# Nanobody edits against a methylated-DNA--protein-cysteine methyltransferase

The target was methylated-DNA--protein-cysteine methyltransferase from the Terrabacteria group.

Target sequence: MDGAGFQGRVAAAVAAIPPGTVSTYGEVAVEAGFTTGASRAVGNVLQRVEGLPWWRVVTASGRLVPGLEERHAQLLRAEGVALSAGRVGLPGARRPASSARPPAGEHR

Starting nanobody, numbered sequentially along the chain: QVQLQESGGGLVQAGGSLRLSCAASGNIFSDYVVGWYRQAPGKEREFVAGILRRSTSYADSVKGRFTISRDNAKNTVYLQMNSLKPEDTAVYYCAARRPNGDDTYWGQGTQVTVSS

Predicted starting complex, target first:
């Protein structure tokens, strides 16, 4: 029932991320007053609300938006954020166990 | 759960055009990046194009020739492929991926063959 309230709080949290810095989806959820369990819903808000600096939000492993990596990286580099192997390096971040790229083989 | 169905593949002569369609179950296009990937024999699957809202991204090899678009009323994403070359021959897969999650859904693939 509080969808407009959730959306508004997430939008405010994202808008507050300074240029040249990043936050994770989970960190945005907590900053907005929710739990890290709301991380997926944060992603939905970033796509639905125009004008948000969505490129400043990455996964806990520093991964960019799948299928938009080139555009995402371009926006981050324009703000001086360094990328390594297509990811933002996050101090203390959990390392991915394997590549999050599309699978090399057949999958259904 | 997301189910994807590709269509529009086939045999075409070099210089020709095809339009691929990816129809999805449910309303996925507000929450997922929808993309096209392709895999030629003996090669790894590679990114072709992706779309989320008004943002698009293209592989360098297809820029200026391919256009990704969507029709929210039909819950369908299209890949318009113009000026086709033999090197575009591949199985083309539609994928739907969450920006912040590991969820990826793949279609079954559609063969595109471009003859000289």
């Amino acid at each position: 029932m509080d969808g407009a309230g959730f959306q508004g709080r997430v939008a405010a949290a994202v808008a507050a991320i300074p240029p040249g810095t990043v936050s994770t989806y989970g960190e945005v959820a907590v900053e907005a007053g929710f739990t890290t369990g709301a991380s997926r819903a944060v992603g939905n808000v970033l796509q639905r609300v125009e004008g948000l600096p969505w490129w400043r939000v990455v996964t806990a492993s520093g991964r960019l938006v799948p299928g938009l990596e080139e555009r995402h990286a371009q926006l981050l580099r324009a703000e001086g954020v360094a990328l390594s192997a297509g990811r933002v390096g996050l101090p203390g971040a959990r390392r991915p166990a394997s590549s999050a790229r599309p699978p090399a083989g057949e999958h259904r | 759960q997301v189910q994807l169905q590709e269509s529009g593949g086939g045999l075409v002569q070099a210089g020709g055009s095809l339009r691929l369609s990816c129809a999805a179950s449910g309303n996925i296009f507000s929450d997922y990046v929808v993309g096209w990937y392709r895999q030629a024999p003996g090669k790894e699957r590679e990114f072709v194009a992706g779309i989320l809202r008004r943002s698009t991204s293209y592989a360098d090899s297809v820029k200026g020739r391919f256009t990704i678009s969507r029709d929210n009323a039909k819950n369908t994403v299209y890949l318009q492929m113009n000026s086709l070359k033999p090197e575009d021959t591949a199985v083309y897969y539609c994928a739907a991926r969450r920006p912040n999650g590991d969820d990826t859904y793949w279609g079954q693939g559609t063969q595109v063959t471009v003859s000289s």

All structures and binding changes here were computed by a model that assessed predicted interfaces, and none was measured.

## 1. p.Arg97Gly/p.Asn100Tyr

The CDR3 edits p.Arg97Gly/p.Asn100Tyr were predicted to be strongly deleterious relative to the starting baseline. Binder Arg97 had rested against target Pro66, and binder Asn100 against target Tyr25. With one side chain removed and the other enlarged, the model found no reliable binding arrangement. Either edit could have been responsible.

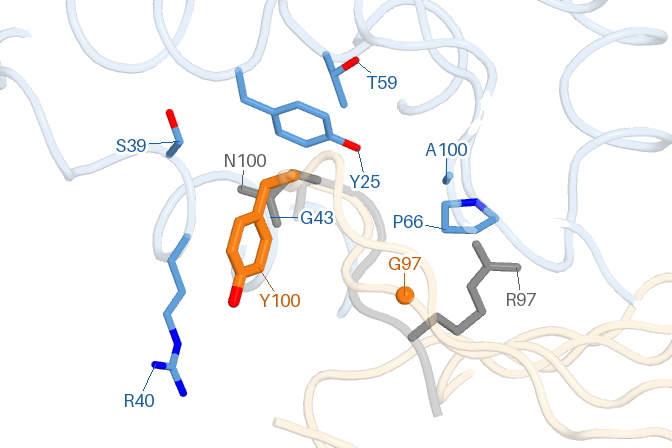
Edits p.Arg97Gly/p.Asn100Tyr near target Tyr25, Arg40 and Pro66, with old side chains gray, new ones orange and target residues blue. Only one of the repeated predictions is pictured each time, with dashes for its possible hydrogen bonds; a bond that most other predictions lack is treated as absent in the text.

## 2. p.Leu52Phe

In CDR2, p.Leu52Phe was expected to reduce affinity sharply. The leucine had packed against target Gln47 and Leu68, whereas the variant could not be placed with any certainty. Phenylalanine is also hydrophobic, but its larger, rigid ring may have fitted poorly in this version of the interface.

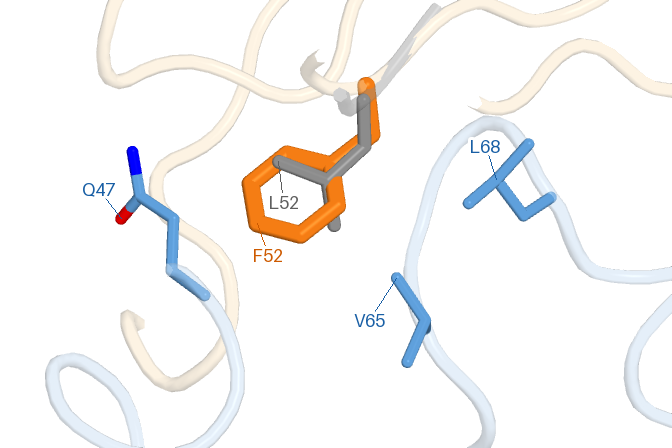
Edit p.Leu52Phe with target Gln47, Val65 and Leu68.

## 3. p.Leu52Pro/p.Arg97Leu

With p.Leu52Pro/p.Arg97Leu, the nanobody was less likely to bind, by the model. The original residues had met target Gln47 and Leu68 from CDR2 and target Pro66 from CDR3. Proline restricts the backbone and leucine lacks arginine's reach and charge, but no dependable complex emerged to show which mattered.

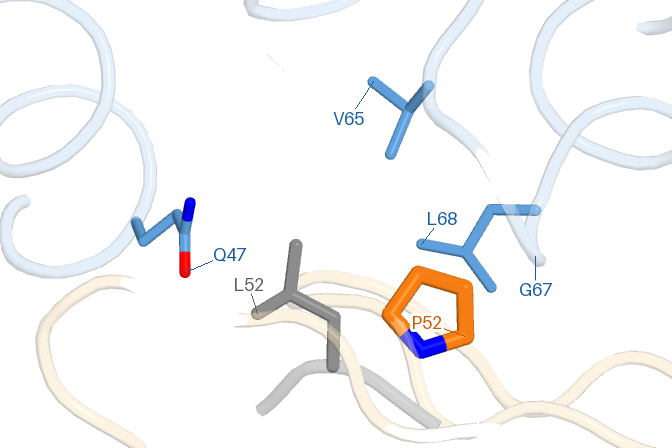
Edit p.Leu52Pro, laid onto the earlier pose, with target Gln47, Val65 and Leu68.

## 4. p.Gly101Asp

A large drop in predicted affinity followed p.Gly101Asp. This CDR3 glycine had only grazed target Arg63. An acid beside an arginine might look attractive, yet the binding mode became uncertain, perhaps because the loop needed glycine's small size or backbone freedom.

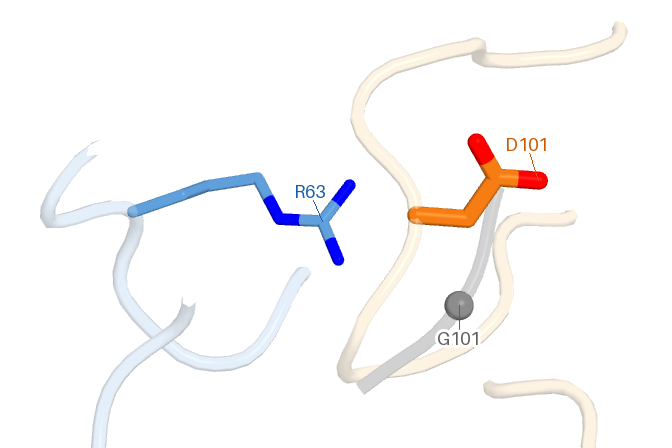
Edit p.Gly101Asp beside target Arg63.

## 5. p.Asn100Met/p.Gly101Glu

The pair p.Asn100Met/p.Gly101Glu was predicted to be highly deleterious. It put long side chains where the binder had approached target Tyr25 and Arg63, and no credible complex resulted. Losing Gly101 again might have sufficed, although the methionine's share could not be separated.

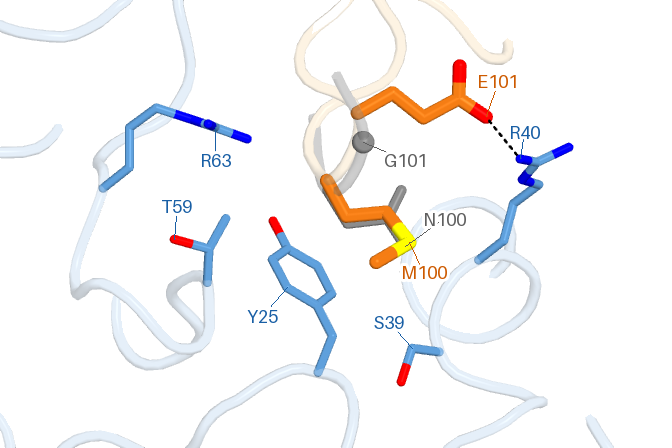
Edits p.Asn100Met/p.Gly101Glu near target Tyr25, Arg40 and Arg63.

## 6. p.Asn100Gly

The design carrying p.Asn100Gly was far less likely to bind, by the model. Glycine removed the side chain that had leaned on target Tyr25, and the nanobody's placement became doubtful. Lost packing or a looser CDR3 could explain this.

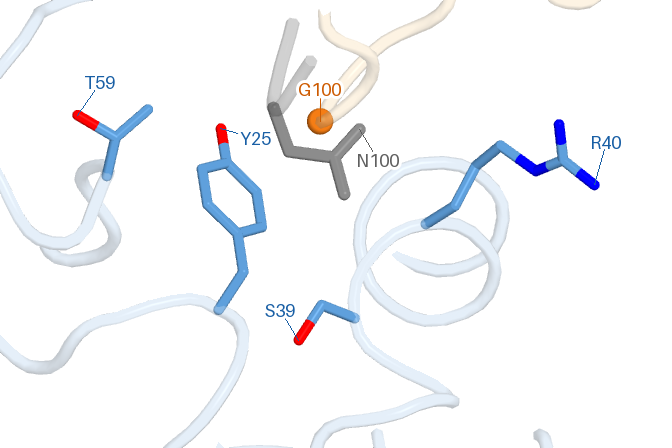
Edit p.Asn100Gly, laid onto the earlier pose, with target Tyr25, Ser39 and Arg40.

## 7. p.Asn100Asp

The edit p.Asn100Asp was predicted to be beneficial and entered the baseline. Aspartate kept the contact with target Tyr25 and also packed against target Arg40. Binder Tyr32 gained a hydrogen bond to that arginine, and binder Arg98 gained one to its backbone. Preserving asparagine's shape while adding negative charge probably suited this basic neighborhood, although Asp100 formed no salt bridge here.

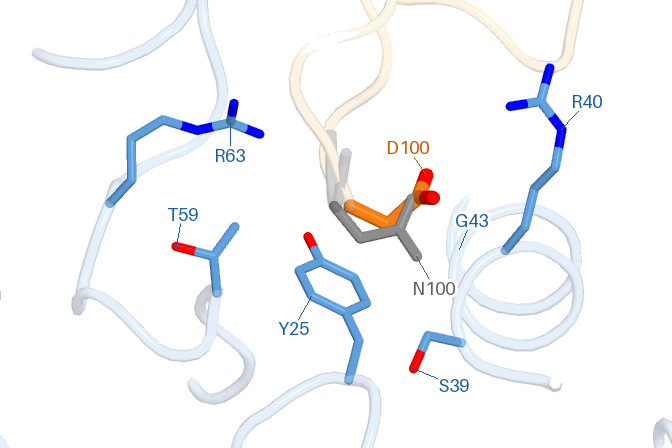
Edit p.Asn100Asp with target Tyr25, Arg40 and Gly43.

## 8. p.Val33Leu/p.Arg53Leu

Against the new baseline, p.Val33Leu/p.Arg53Leu was expected to reduce affinity greatly. Val33 in CDR1 had touched target Gly67 and Leu68. Arg53 in CDR2 had formed a salt bridge with target Glu50 and hydrogen-bonded to the backbone of target Gln47 and Arg48. A leucine side chain can make neither kind of polar contact, but crowding at binder position 33 could also explain why no convincing complex was found.

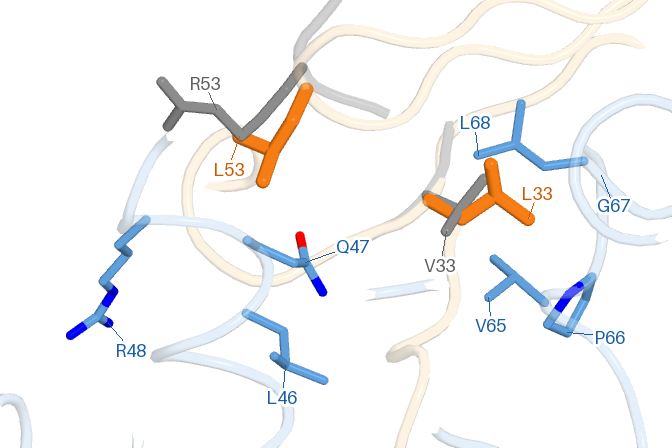
Edits p.Val33Leu/p.Arg53Leu, laid onto the earlier pose, with target Gln47, Arg48, Gly67 and Leu68.

## 9. p.Pro99Gly

The model rated the p.Pro99Gly design much less likely to bind. This CDR3 proline had nestled against target Gln47 and Val65, with its backbone hydrogen-bonded to target Arg63. Glycine left the binding mode unresolved, suggesting that the site needed a side chain to fill it.

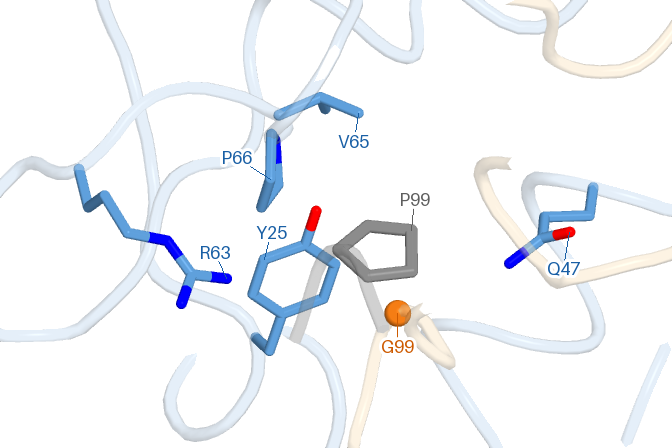
Edit p.Pro99Gly, laid onto the earlier pose, with target Gln47, Arg63 and Val65.

## 10. p.Ser30Lys

In CDR1, p.Ser30Lys was predicted to be severely deleterious. The serine had merely brushed target Gln47, yet the lysine variant had no trustworthy placement. So faint a contact did not explain the loss.

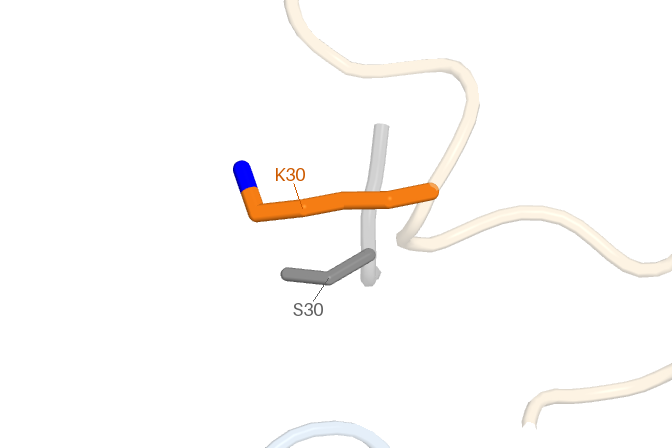
Edit p.Ser30Lys, with no target residue close enough to be drawn.

## 11. p.Gly50Tyr

Expected affinity fell steeply with p.Gly50Tyr. The CDR2 glycine had lain at the fringe of contact with target Gly67 and Leu68. No well-defined complex survived, possibly because the aromatic ring occupied space that this target loop needed.

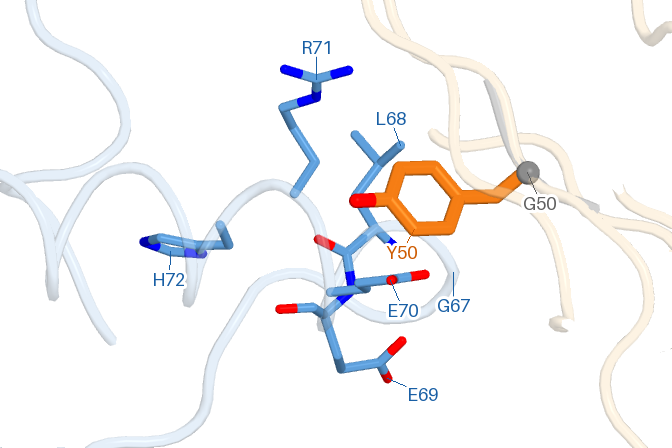
Edit p.Gly50Tyr, laid onto the earlier pose, with target Gly67, Leu68 and Glu70.

## 12. p.Asp31Ala

The CDR1 edit p.Asp31Ala was expected to enhance affinity and was carried forward. Aspartate had packed on target Asn44, formed a salt bridge with target Arg48 and hydrogen-bonded through its backbone to target Gln47. Alanine made only glancing contact with Asn44 and Gln47, so the contacts did not account for the gain. The salt bridge may not have repaid the cost of stripping water from the carboxylate.

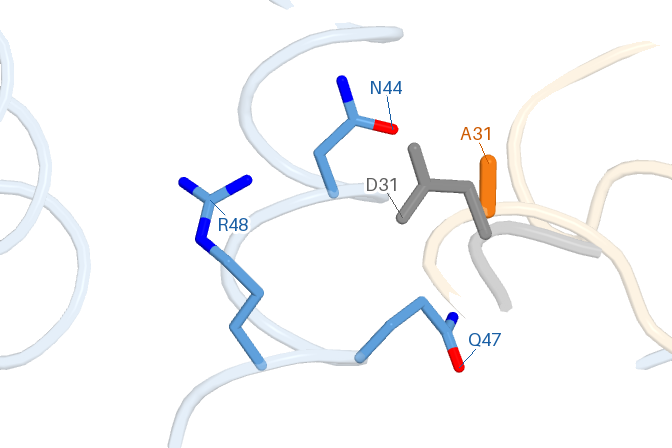
Edit p.Asp31Ala with target Asn44, Gln47 and Arg48.

## 13. p.Arg53Gln/p.Pro99Met

Together, p.Arg53Gln/p.Pro99Met made the nanobody more likely to bind, by the model, and both joined the baseline. Binder Gln53 gave up arginine's salt bridge to target Glu50 but still packed against it. Its hydrogen bonding extended from the backbone of target Gln47 to that of Leu46 and Val49, a role well suited to an amide.

Binder Met99 kept proline's contacts with target Val65 and Arg63, added packing on target Tyr25, Leu46 and Gln47, and bonded to Tyr25 through its backbone. The flexible, nonpolar chain apparently filled the site more completely. In CDR1, the backbones of Phe29 and Tyr32 gained hydrogen bonds to target Gln47 and Ser30 met target Arg48, while Ser55 in CDR2 left target Leu68. Neither edit was tested alone, so the credit belonged to the pair.

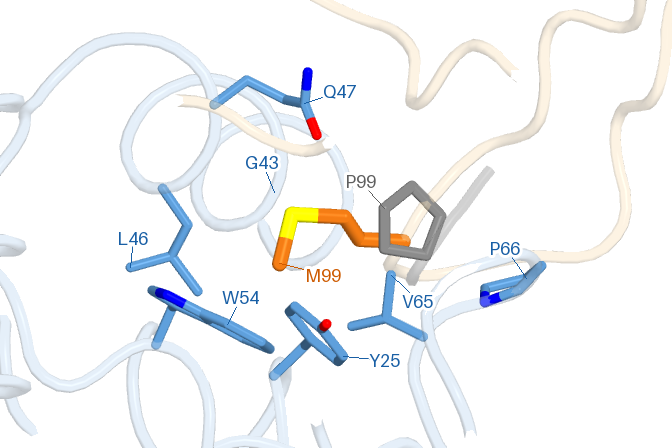
Edit p.Pro99Met with target Tyr25, Leu46, Gln47 and Val65.

## 14. p.Leu52Phe/p.Asp102Pro

The combination p.Leu52Phe/p.Asp102Pro was predicted to be neutral and was not retained. Binder Leu52 now lay against target Trp54 and Leu68, and phenylalanine added Gln47 to those partners. In CDR3, Pro102 forfeited aspartate's salt bridge to target Arg63, and binder Arg97 came near that like charge. Binder Phe29 and Gln53 also lost hydrogen bonds to target Gln47, with little net effect.

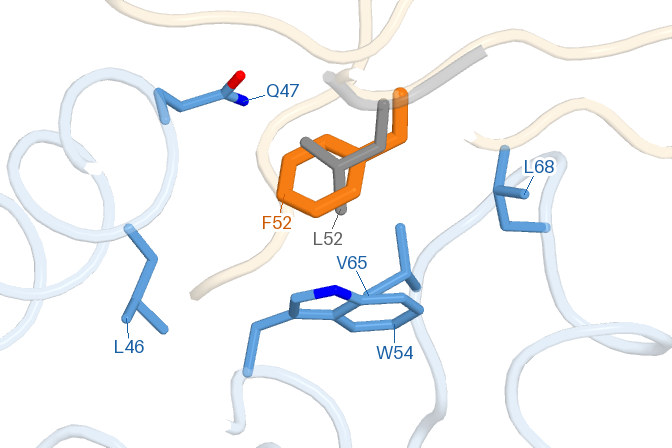
Edit p.Leu52Phe with target Gln47, Trp54 and Leu68.

## 15. p.Arg98Tyr/p.Asp103Gln

Expected affinity was essentially unchanged by the CDR3 edits p.Arg98Tyr/p.Asp103Gln, and the baseline stood. Tyrosine kept Arg98's packing on target Arg40 and removed the like-charge pairing, but lost hydrogen bonds to target Arg40, Asn44 and Arg63. Gln103 gave up aspartate's salt bridge to Arg40 and made no lasting contact, while binder Phe29 lost its bond to target Gln47. Binder Asp100 took over the bridge, which may have helped offset these losses.

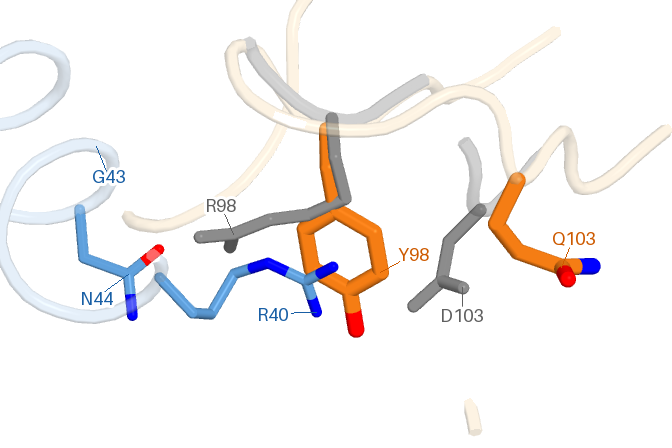
Edits p.Arg98Tyr/p.Asp103Gln with target Arg40, Gly43 and Asn44.

## 16. p.Leu52Phe

On its own in this baseline, p.Leu52Phe was predicted to be neutral and was set aside. The ring again added target Gln47 to leucine's contacts with Trp54 and Leu68. CDR1 traded partners: Ala31 replaced Phe29 and Tyr32 in backbone bonding to target Gln47, Val33 gained target Gly67 and Leu68, and Ser30 lost target Arg48. The same edit had been very costly in design 2, so tolerance of the ring seemed to depend on the surrounding sequence.

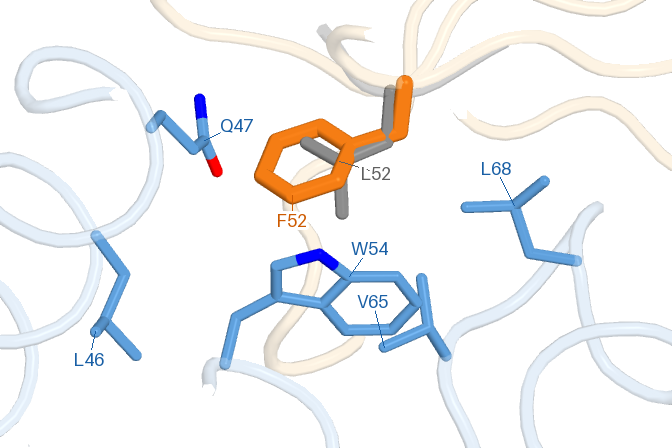
Edit p.Leu52Phe among target Leu46, Gln47, Trp54 and Leu68.

## 17. p.Ile51Val

With p.Ile51Val, the nanobody was about as likely to bind, by the model, and the baseline was kept. Both branched residues made only marginal contact with target Leu68, so trimming this CDR2 side chain altered little at the interface.

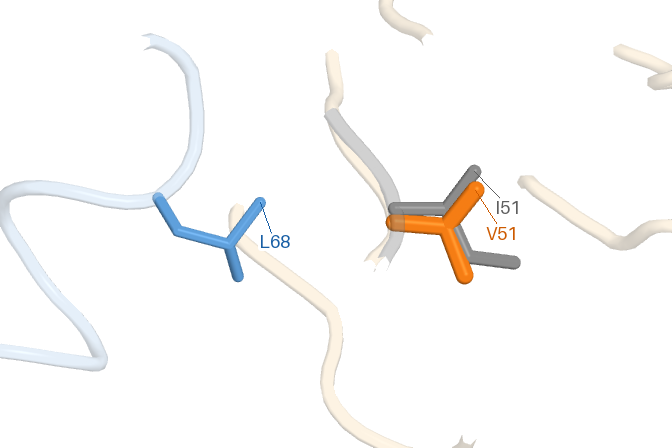
Edit p.Ile51Val near target Leu68.

## 18. p.Arg97Pro

The edit p.Arg97Pro was expected to reduce affinity and was dropped. Proline preserved the packing on target Pro66, but binder Phe29 lost its backbone hydrogen bond to target Gln47. Arginine may have helped support the binding loops beyond its direct contact, which would also fit the losses in the paired designs containing Gly97 or Leu97.

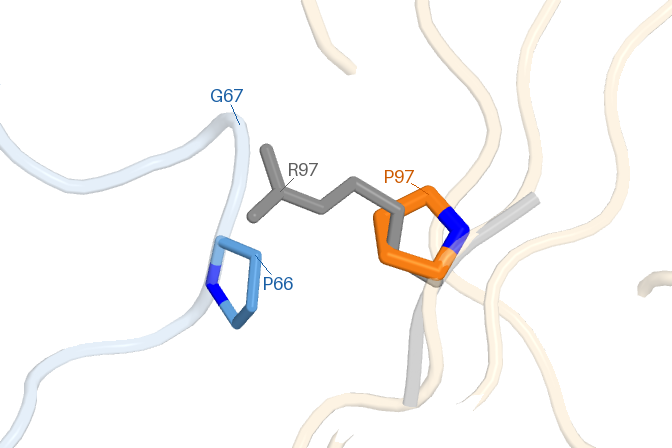
Edit p.Arg97Pro with target Pro66 and Gly67.

## The final design and the target's preferences

Design 13 was the best overall, carrying p.Asp31Ala/p.Arg53Gln/p.Pro99Met/p.Asn100Asp. It had a confidently modelled interface and was predicted to be far more likely to bind than the starting nanobody.

Final sequence: QVQLQESGGGLVQAGGSLRLSCAASGNIFSAYVVGWYRQAPGKEREFVAGILQRSTSYADSVKGRFTISRDNAKNTVYLQMNSLKPEDTAVYYCAARRMDGDDTYWGQGTQVTVSS

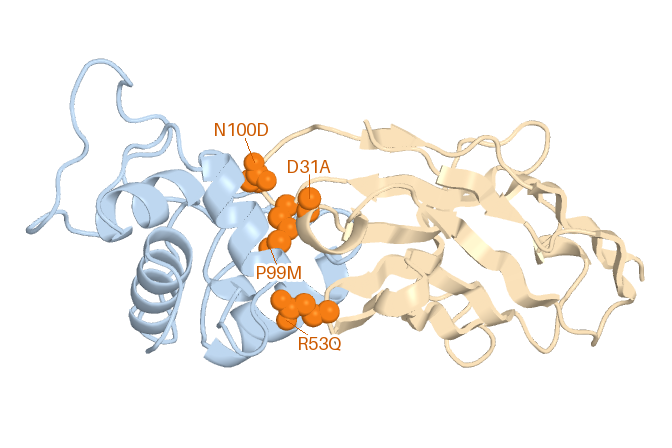
The whole final complex, with the target pale blue, the binder pale orange and side chains that differ from the start as orange spheres.

The predictions favored a CDR3 that combined nonpolar packing with well-placed acid. At binder position 100, short, negative aspartate suited target Tyr25 and Arg40, while designs with glycine, tyrosine or methionine fared badly. Methionine at 99 filled the space among target Tyr25, Leu46, Gln47 and Val65. It was favored jointly with glutamine at 53, which hydrogen-bonded to the target backbone from Leu46 to Val49. Alanine was preferred to aspartate at 31, and either leucine or phenylalanine at 52 could cover target Trp54 and Leu68 in the improved design.

Salt bridges joined binder Arg54 to target Glu50, framework Lys63 to target Glu70, Asp102 to target Arg63 and Asp103 to target Arg40. The first two went untested, and the others were lost without net cost in paired edits.

The predictions argued against putting glycine at binder position 99 or replacing Arg97. They also disfavored tyrosine at 50, acids at 101 and lysine at 30, all places where a small residue with little target contact proved the better choice.